The target is a DUF4268 domain-containing protein from Bacteroidota: MYSKAETSRIRKEFWIRFGQYMKPVPNAAGRRINWPNYKTGVKDIYFRMRAERDFASIGIEITHSDTELQELFYDQFMQFKRILENQVGEEWTWKLHQENEFGQFISKVEKVKEGLNVMEEKDWPEIISFLKPRIIALDEFWDLVKPGFENY

Starting nanobody, numbered sequentially rather than by an antibody scheme: QVQLQESGGGLVQPGGSLRLSCAASGFTFSDYQMYWVRQAPEKGLEWVSTISAARGRSYYKDSVKGRFTVSRDNAKNTLYLQMNSLKPEDAAQYYCAKLFGLLSLGSGGSDSRGQGTQVTVSS

The two are predicted to dock like this:
Amino acid sequence: MYSKAETSRIRKEFWIRFGQYMKPVPNAAGRRINWPNYKTGVKDIYFRMRAERDFASIGIEITHSDTELQELFYDQFMQFKRILENQVGEEWTWKLHQENEFGQFISKVEKVKEGLNVMEEKDWPEIISFLKPRIIALDEFWDLVKPGFENY
Amino acid sequence: QVQLQESGGGLVQPGGSLRLSCAASGFTFSDYQMYWVRQAPEKGLEWVSTISAARGRSYYKDSVKGRFTVSRDNAKNTLYLQMNSLKPEDAAQYYCAKLFGLLSLGSGGSDSRGQGTQVTVSS
């Protein structure tokens, strides 16, 4: 139904709307940040939010090309698994060394909500209701554990 | 109460070897990823090695790979660091730690590491 250009435009509009919705929300340190483009401050560790035609998701992605280093950080996150679950209020899915669509092997800890379509504006409130509390909780988790990922 | 006690440090010549031990009590040792860290004079804590609890994996700072080996004996609640081919830059106070980065680097986790053991490398 939508061209590639129209799909890209609609996705961009969603993230602009999400960013505007999040603008008054401070992070755990009390600072205003760019929530759609979250910065962990640690190389090769990302918090990624996705809004697609059939799902929304949020997660931690560990992308080091050095597979031993990637495993070290995956195990480090596992050390804090209970803290993460307490912050987000639910269990997330843990995957080590998964091939992504670009042929990279990455590790991730994520939550997926099926049946949400970013191309349908009527779904945007529910996508935002899924993403907003979880990125806030993930930021609070990161404020607690970030020192454990520095100076390696 | 968590207690960690390091031992096995000493004076060695360059190229020498030492084996450090860390006796742990007050927690379920086998459930925890354990760390070796070190601190040289006028420097902050430096990560040296990690051994996982669940995955049986060992990780090393690049400067010690091939020279140091971390191991654990869960039946004895003991963490080890075998240090071979020691260099002057390895001289430091060595600590074992239970929660690297949260308590020992952040807001004062003295109960998450021991008092340390001194390694001195000199001719």

All structures and binding changes here are computed predictions, not measurements.

In the R55D+G101I mutant, the predicted interaction is greatly weakened. In the parent, CDR2 Arg55 forms salt bridges with target Glu71 and Asp75, while CDR3 Gly101 just grazes target Pro147 and Gly148. The mutant has no reliable pose, so its contacts are unknown. Aspartate probably repels the two acids, though either swap could be responsible. The starting design stays the parent.

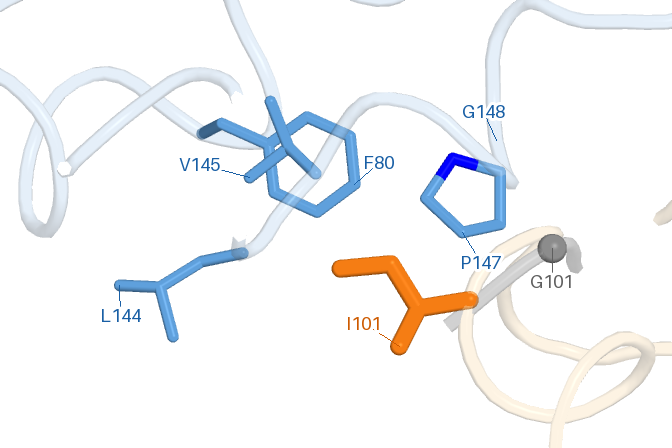
G101I near target Phe80, Pro147 and Gly148, with the old side chain gray, the new one orange and target residues blue. Each close-up shows one of several predicted models, with close polar atoms joined by dashes; the text follows the consensus of the predictions, so the two can differ.

Y59V+L105S is predicted to be strongly affinity-reducing. CDR2 Tyr59 lies against target Glu68, Glu71 and Leu72 and hydrogen-bonds to Asp75, whereas binder Leu105 has no consistent contact. The mutant cannot be placed with confidence, but the lost tyrosine is the likelier cause.

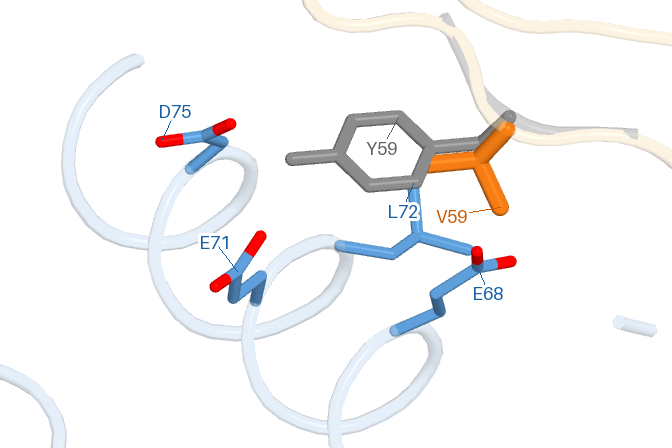
Y59V overlaid on the parent's pose, beside target Glu68, Glu71, Leu72 and Asp75.

The binder with R57Y+Y59T is a much weaker predicted hit than the parent. It gives up the Arg57 salt bridge to target Glu71 along with the Tyr59 ring, and no convincing pose emerges. A tyrosine two positions away apparently cannot make up for those losses.

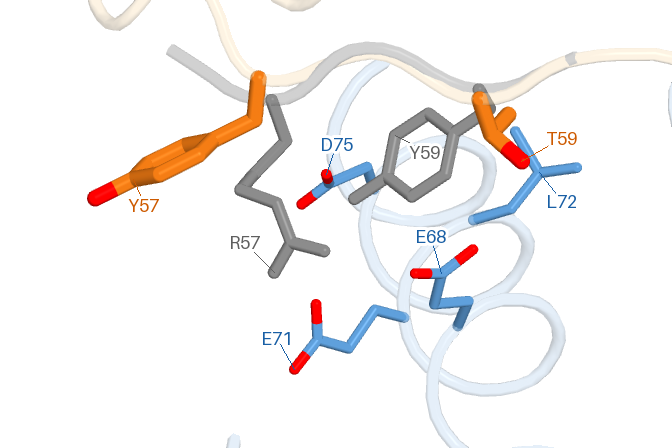
R57Y+Y59T overlaid on the parent's pose, with target Glu68, Glu71, Leu72 and Asp75.

With R55F, the modelled interaction is sharply weakened, and the pose is uncertain. Phenylalanine offers bulk but cannot pair with target Glu71 and Asp75 as arginine does, which suggests that the positive charge matters here.

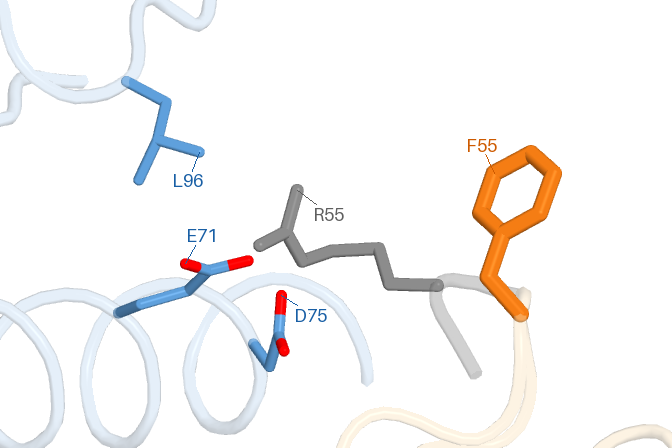
R55F with target Glu71, Asp75 and Leu96.

Y59R classifies as strongly affinity-reducing in the prediction. Arginine might seem suited to the acidic surroundings, yet it yields no dependable pose. My reading is that this position needs tyrosine's flat ring against target Leu72 and its hydroxyl at Asp75 more than it needs charge.

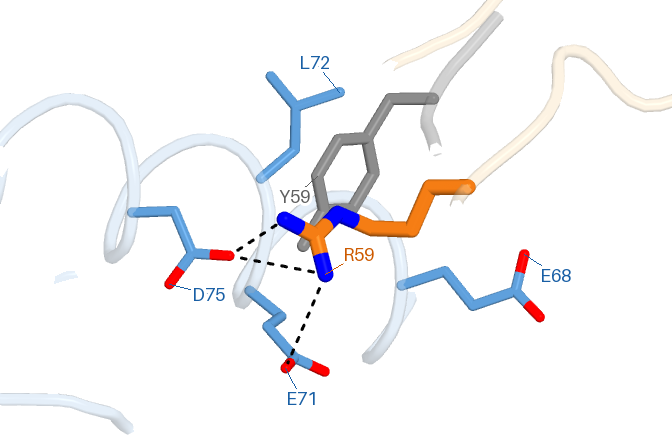
Y59R with target Glu68, Glu71, Leu72 and Asp75.

Q33R+R57K gives a far weaker computed hit than the parent. CDR1 Gln33 hydrogen-bonds to target Gln76 and has a backbone hydrogen bond with Gln79. Arginine may be too long there, and lysine at 57 may meet target Glu71 less well despite keeping the charge. The new contacts are unclear, and the two effects cannot be separated.

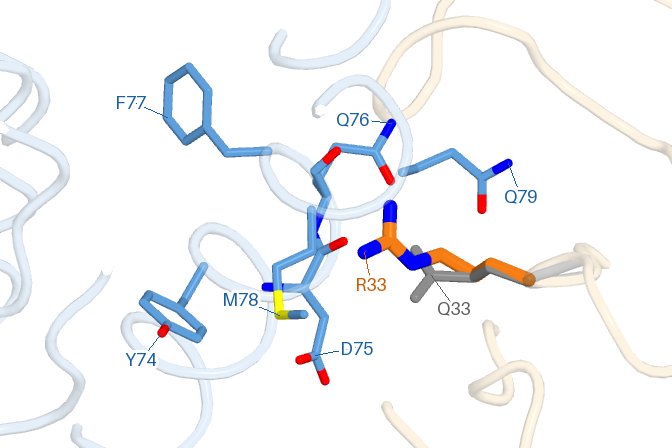
Q33R overlaid on the parent's pose, near target Asp75, Gln76 and Gln79.

In the R57D mutant, predicted binding falls steeply, leaving no trustworthy pose. An acid replaces a salt-bridge partner of target Glu71, probably turning attraction into repulsion.

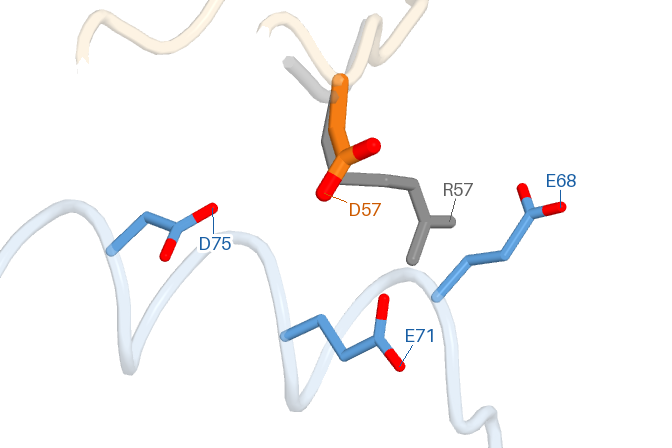
R57D overlaid on the parent's pose, with target Glu68, Glu71 and Asp75.

Y59V alone is computed to be strongly affinity-reducing, so this swap does not need L105S to do damage. The pose is again unresolved, but valine is probably too short to cover target Glu71 and Leu72, and it has no hydroxyl for Asp75.

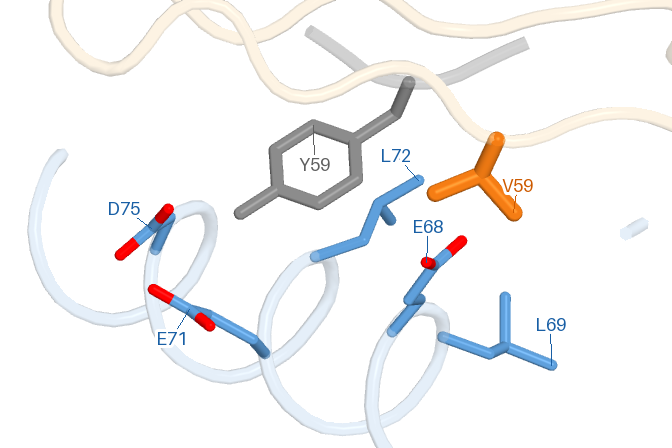
Y59V with target Glu68, Leu69, Glu71, Leu72 and Asp75.

The binder with R55H+G101L is a weaker predicted hit than the parent, with no secure placement. Histidine is shorter than arginine and mostly neutral, so it probably cannot keep the salt bridges to target Glu71 and Asp75. What leucine contributes in place of Gly101 is unknown.

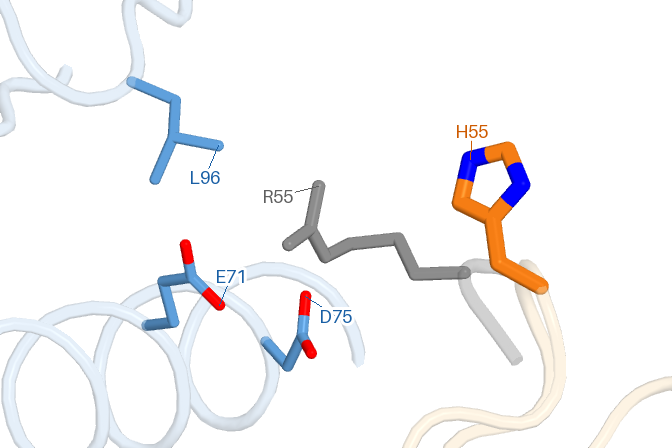
R55H overlaid on the parent's pose, with target Glu71, Asp75 and Leu96.

In Q33F+L102I, the modelled interaction is weakened. Phenylalanine cannot replace the side-chain hydrogen bond to target Gln76, and isoleucine reshapes a CDR3 residue that rests on target Phe80. Either could matter, and the pose is too doubtful to say more.

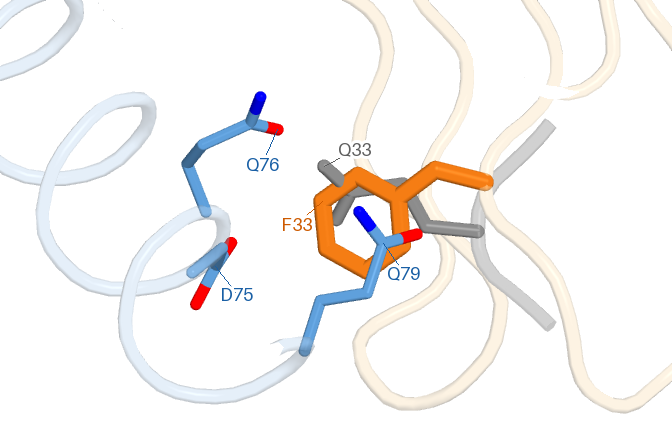
Q33F with target Asp75, Gln76 and Gln79.

Y59H+L102F falls in the predicted affinity-reducing class, also without a settled pose. Histidine keeps a ring at 59 but may not reach target Asp75, while phenylalanine at 102 adds bulk beside target Phe80. Neither swap can be blamed alone.

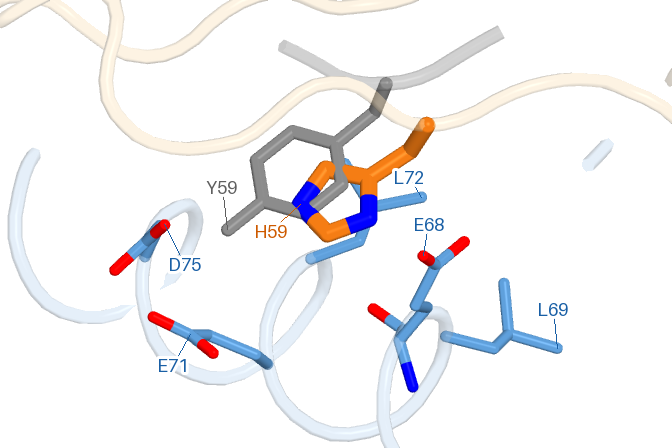
Y59H with target Glu68, Glu71, Leu72 and Asp75.

The binder with Q33N+S107Y is a stronger predicted hit than the parent. The shorter Asn33 gives up the hydrogen bond to target Gln76 for one to the backbone of Asp75. It keeps its backbone hydrogen bond with target Gln79 and gains further hydrogen bonding and packing there. Nearby, binder Ser52 picks up a hydrogen bond to target Asp75. Position 107 has no stable contact before or after, so a better polar fit around Asn33 is the plausible explanation, although neither swap is tested alone. This mutant becomes the parent.

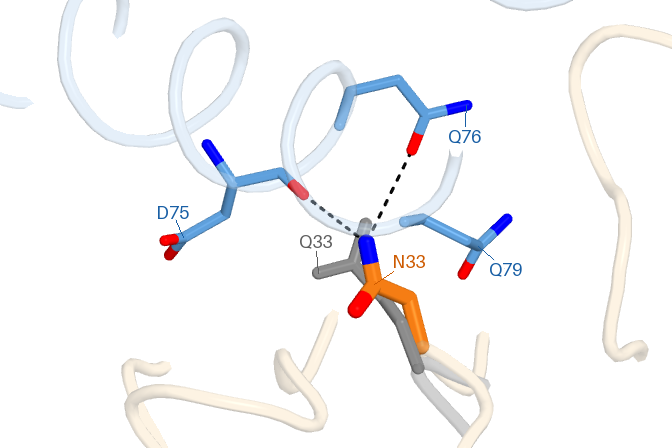
Q33N with target Asp75, Gln76 and Gln79.

In the S52H mutant, the predicted interaction is greatly weakened. CDR2 Ser52 sits against target Asp75 and hydrogen-bonds to it, and a histidine ring probably does not fit that space. No reliable pose remains, and the parent keeps its serine.

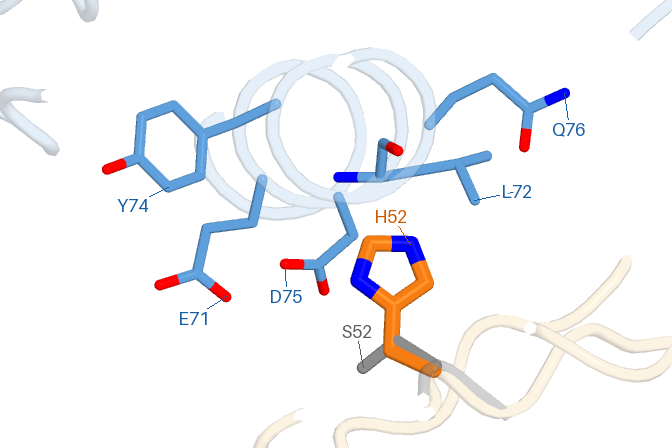
S52H overlaid on the parent's pose, near target Glu71, Leu72, Asp75 and Gln76.

L102P is predicted to be affinity-enhancing and is carried forward. In the parent, Leu102 now leans on target Pro147. Proline makes no lasting contact, and binder Leu105 also loses its packing against Pro147, so the contacts do not explain the gain. Proline might favor a useful CDR3 shape, but that is a guess.

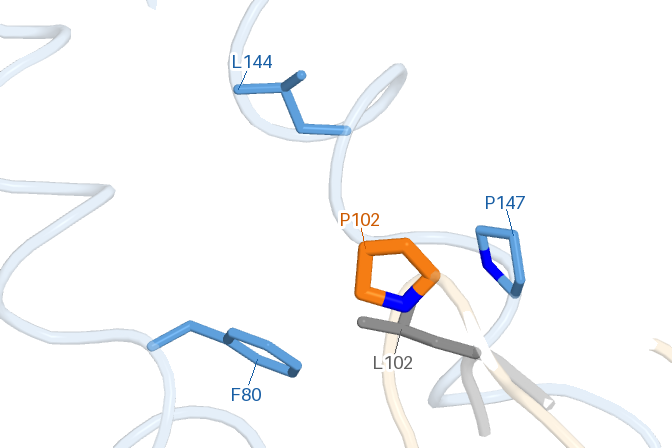
L102P with the old binder overlaid on the new pose, near target Phe80, Leu144 and Pro147.

D31T+L99D gives a stronger computed hit than the parent, and both swaps are kept. CDR1 Asp31 had no regular contact, and Thr31 only brushes target Gln79. In CDR3, Leu99 skimmed target Gln79 and Phe80, whereas Asp99 makes a backbone hydrogen bond with Gln76. Binder Phe100 also gains packing against target Gly148, and binder Pro102 against target Asn151. This suggests that CDR3 settles more closely onto the target, though the credit belongs to the pair.

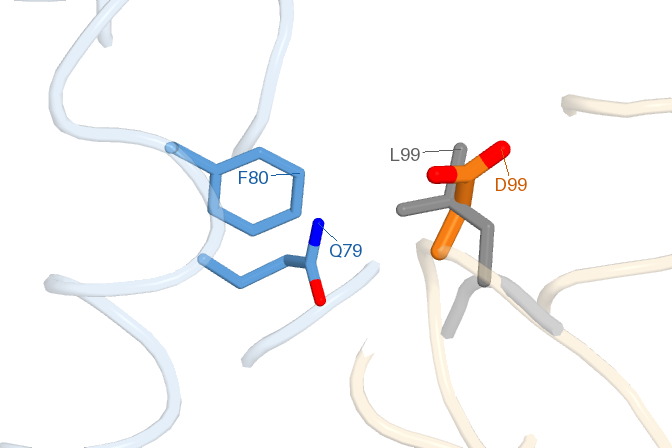
L99D with target Gln79 and Phe80.

The best design overall is D31T+Q33N+L99D+L102P+S107Y: QVQLQESGGGLVQPGGSLRLSCAASGFTFSTYNMYWVRQAPEKGLEWVSTISAARGRSYYKDSVKGRFTVSRDNAKNTLYLQMNSLKPEDAAQYYCAKDFGPLSLGYGGSDSRGQGTQVTVSS

It is predicted to bind far better than the starting nanobody, with moderate confidence in the modelled interface.

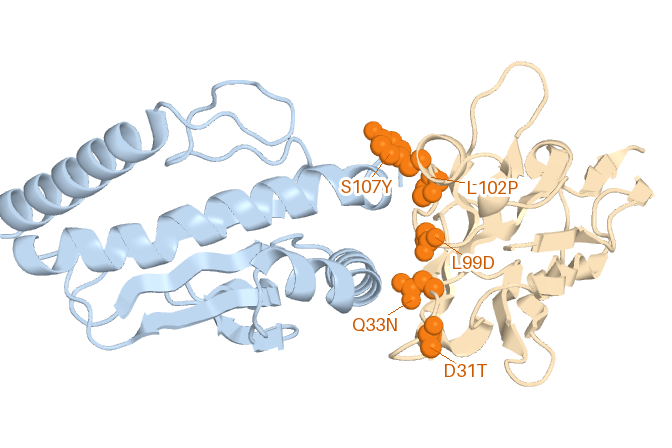
The final complex, with the target pale blue, the binder pale orange and side chains that differ from the start as orange spheres.

For this target, the predictions favor a CDR2 that complements the acidic helical face. That means Arg55 pairing with target Glu71 and Asp75, Arg57 pairing with Glu71, a small hydrogen-bonding Ser52 at Asp75, and Tyr59 covering Leu72 while also bonding to Asp75. Beside these, they favor a short polar side chain at binder position 33, facing target Asp75 and Gln79. Binder Tyr35 bonds to target Gln76, binder Trp47 and Thr50 meet target Leu72, and binder Lys65 pairs with target Glu68, although these supporting positions were never varied.

CDR3 appears to have more room for change. In the favored version, Asp99 makes its backbone hydrogen bond, Phe100 lies against target Phe80, Val145 and Gly148, and Pro102, Leu103 and Tyr107 pack along the target stretch from Pro147 to Tyr152. The predictions argue against acidic or neutral replacements for the two arginines, bulk at 52 and any of the tested substitutes for Tyr59. Large side chains at 33 also look unfavorable, but that evidence comes only from double mutants.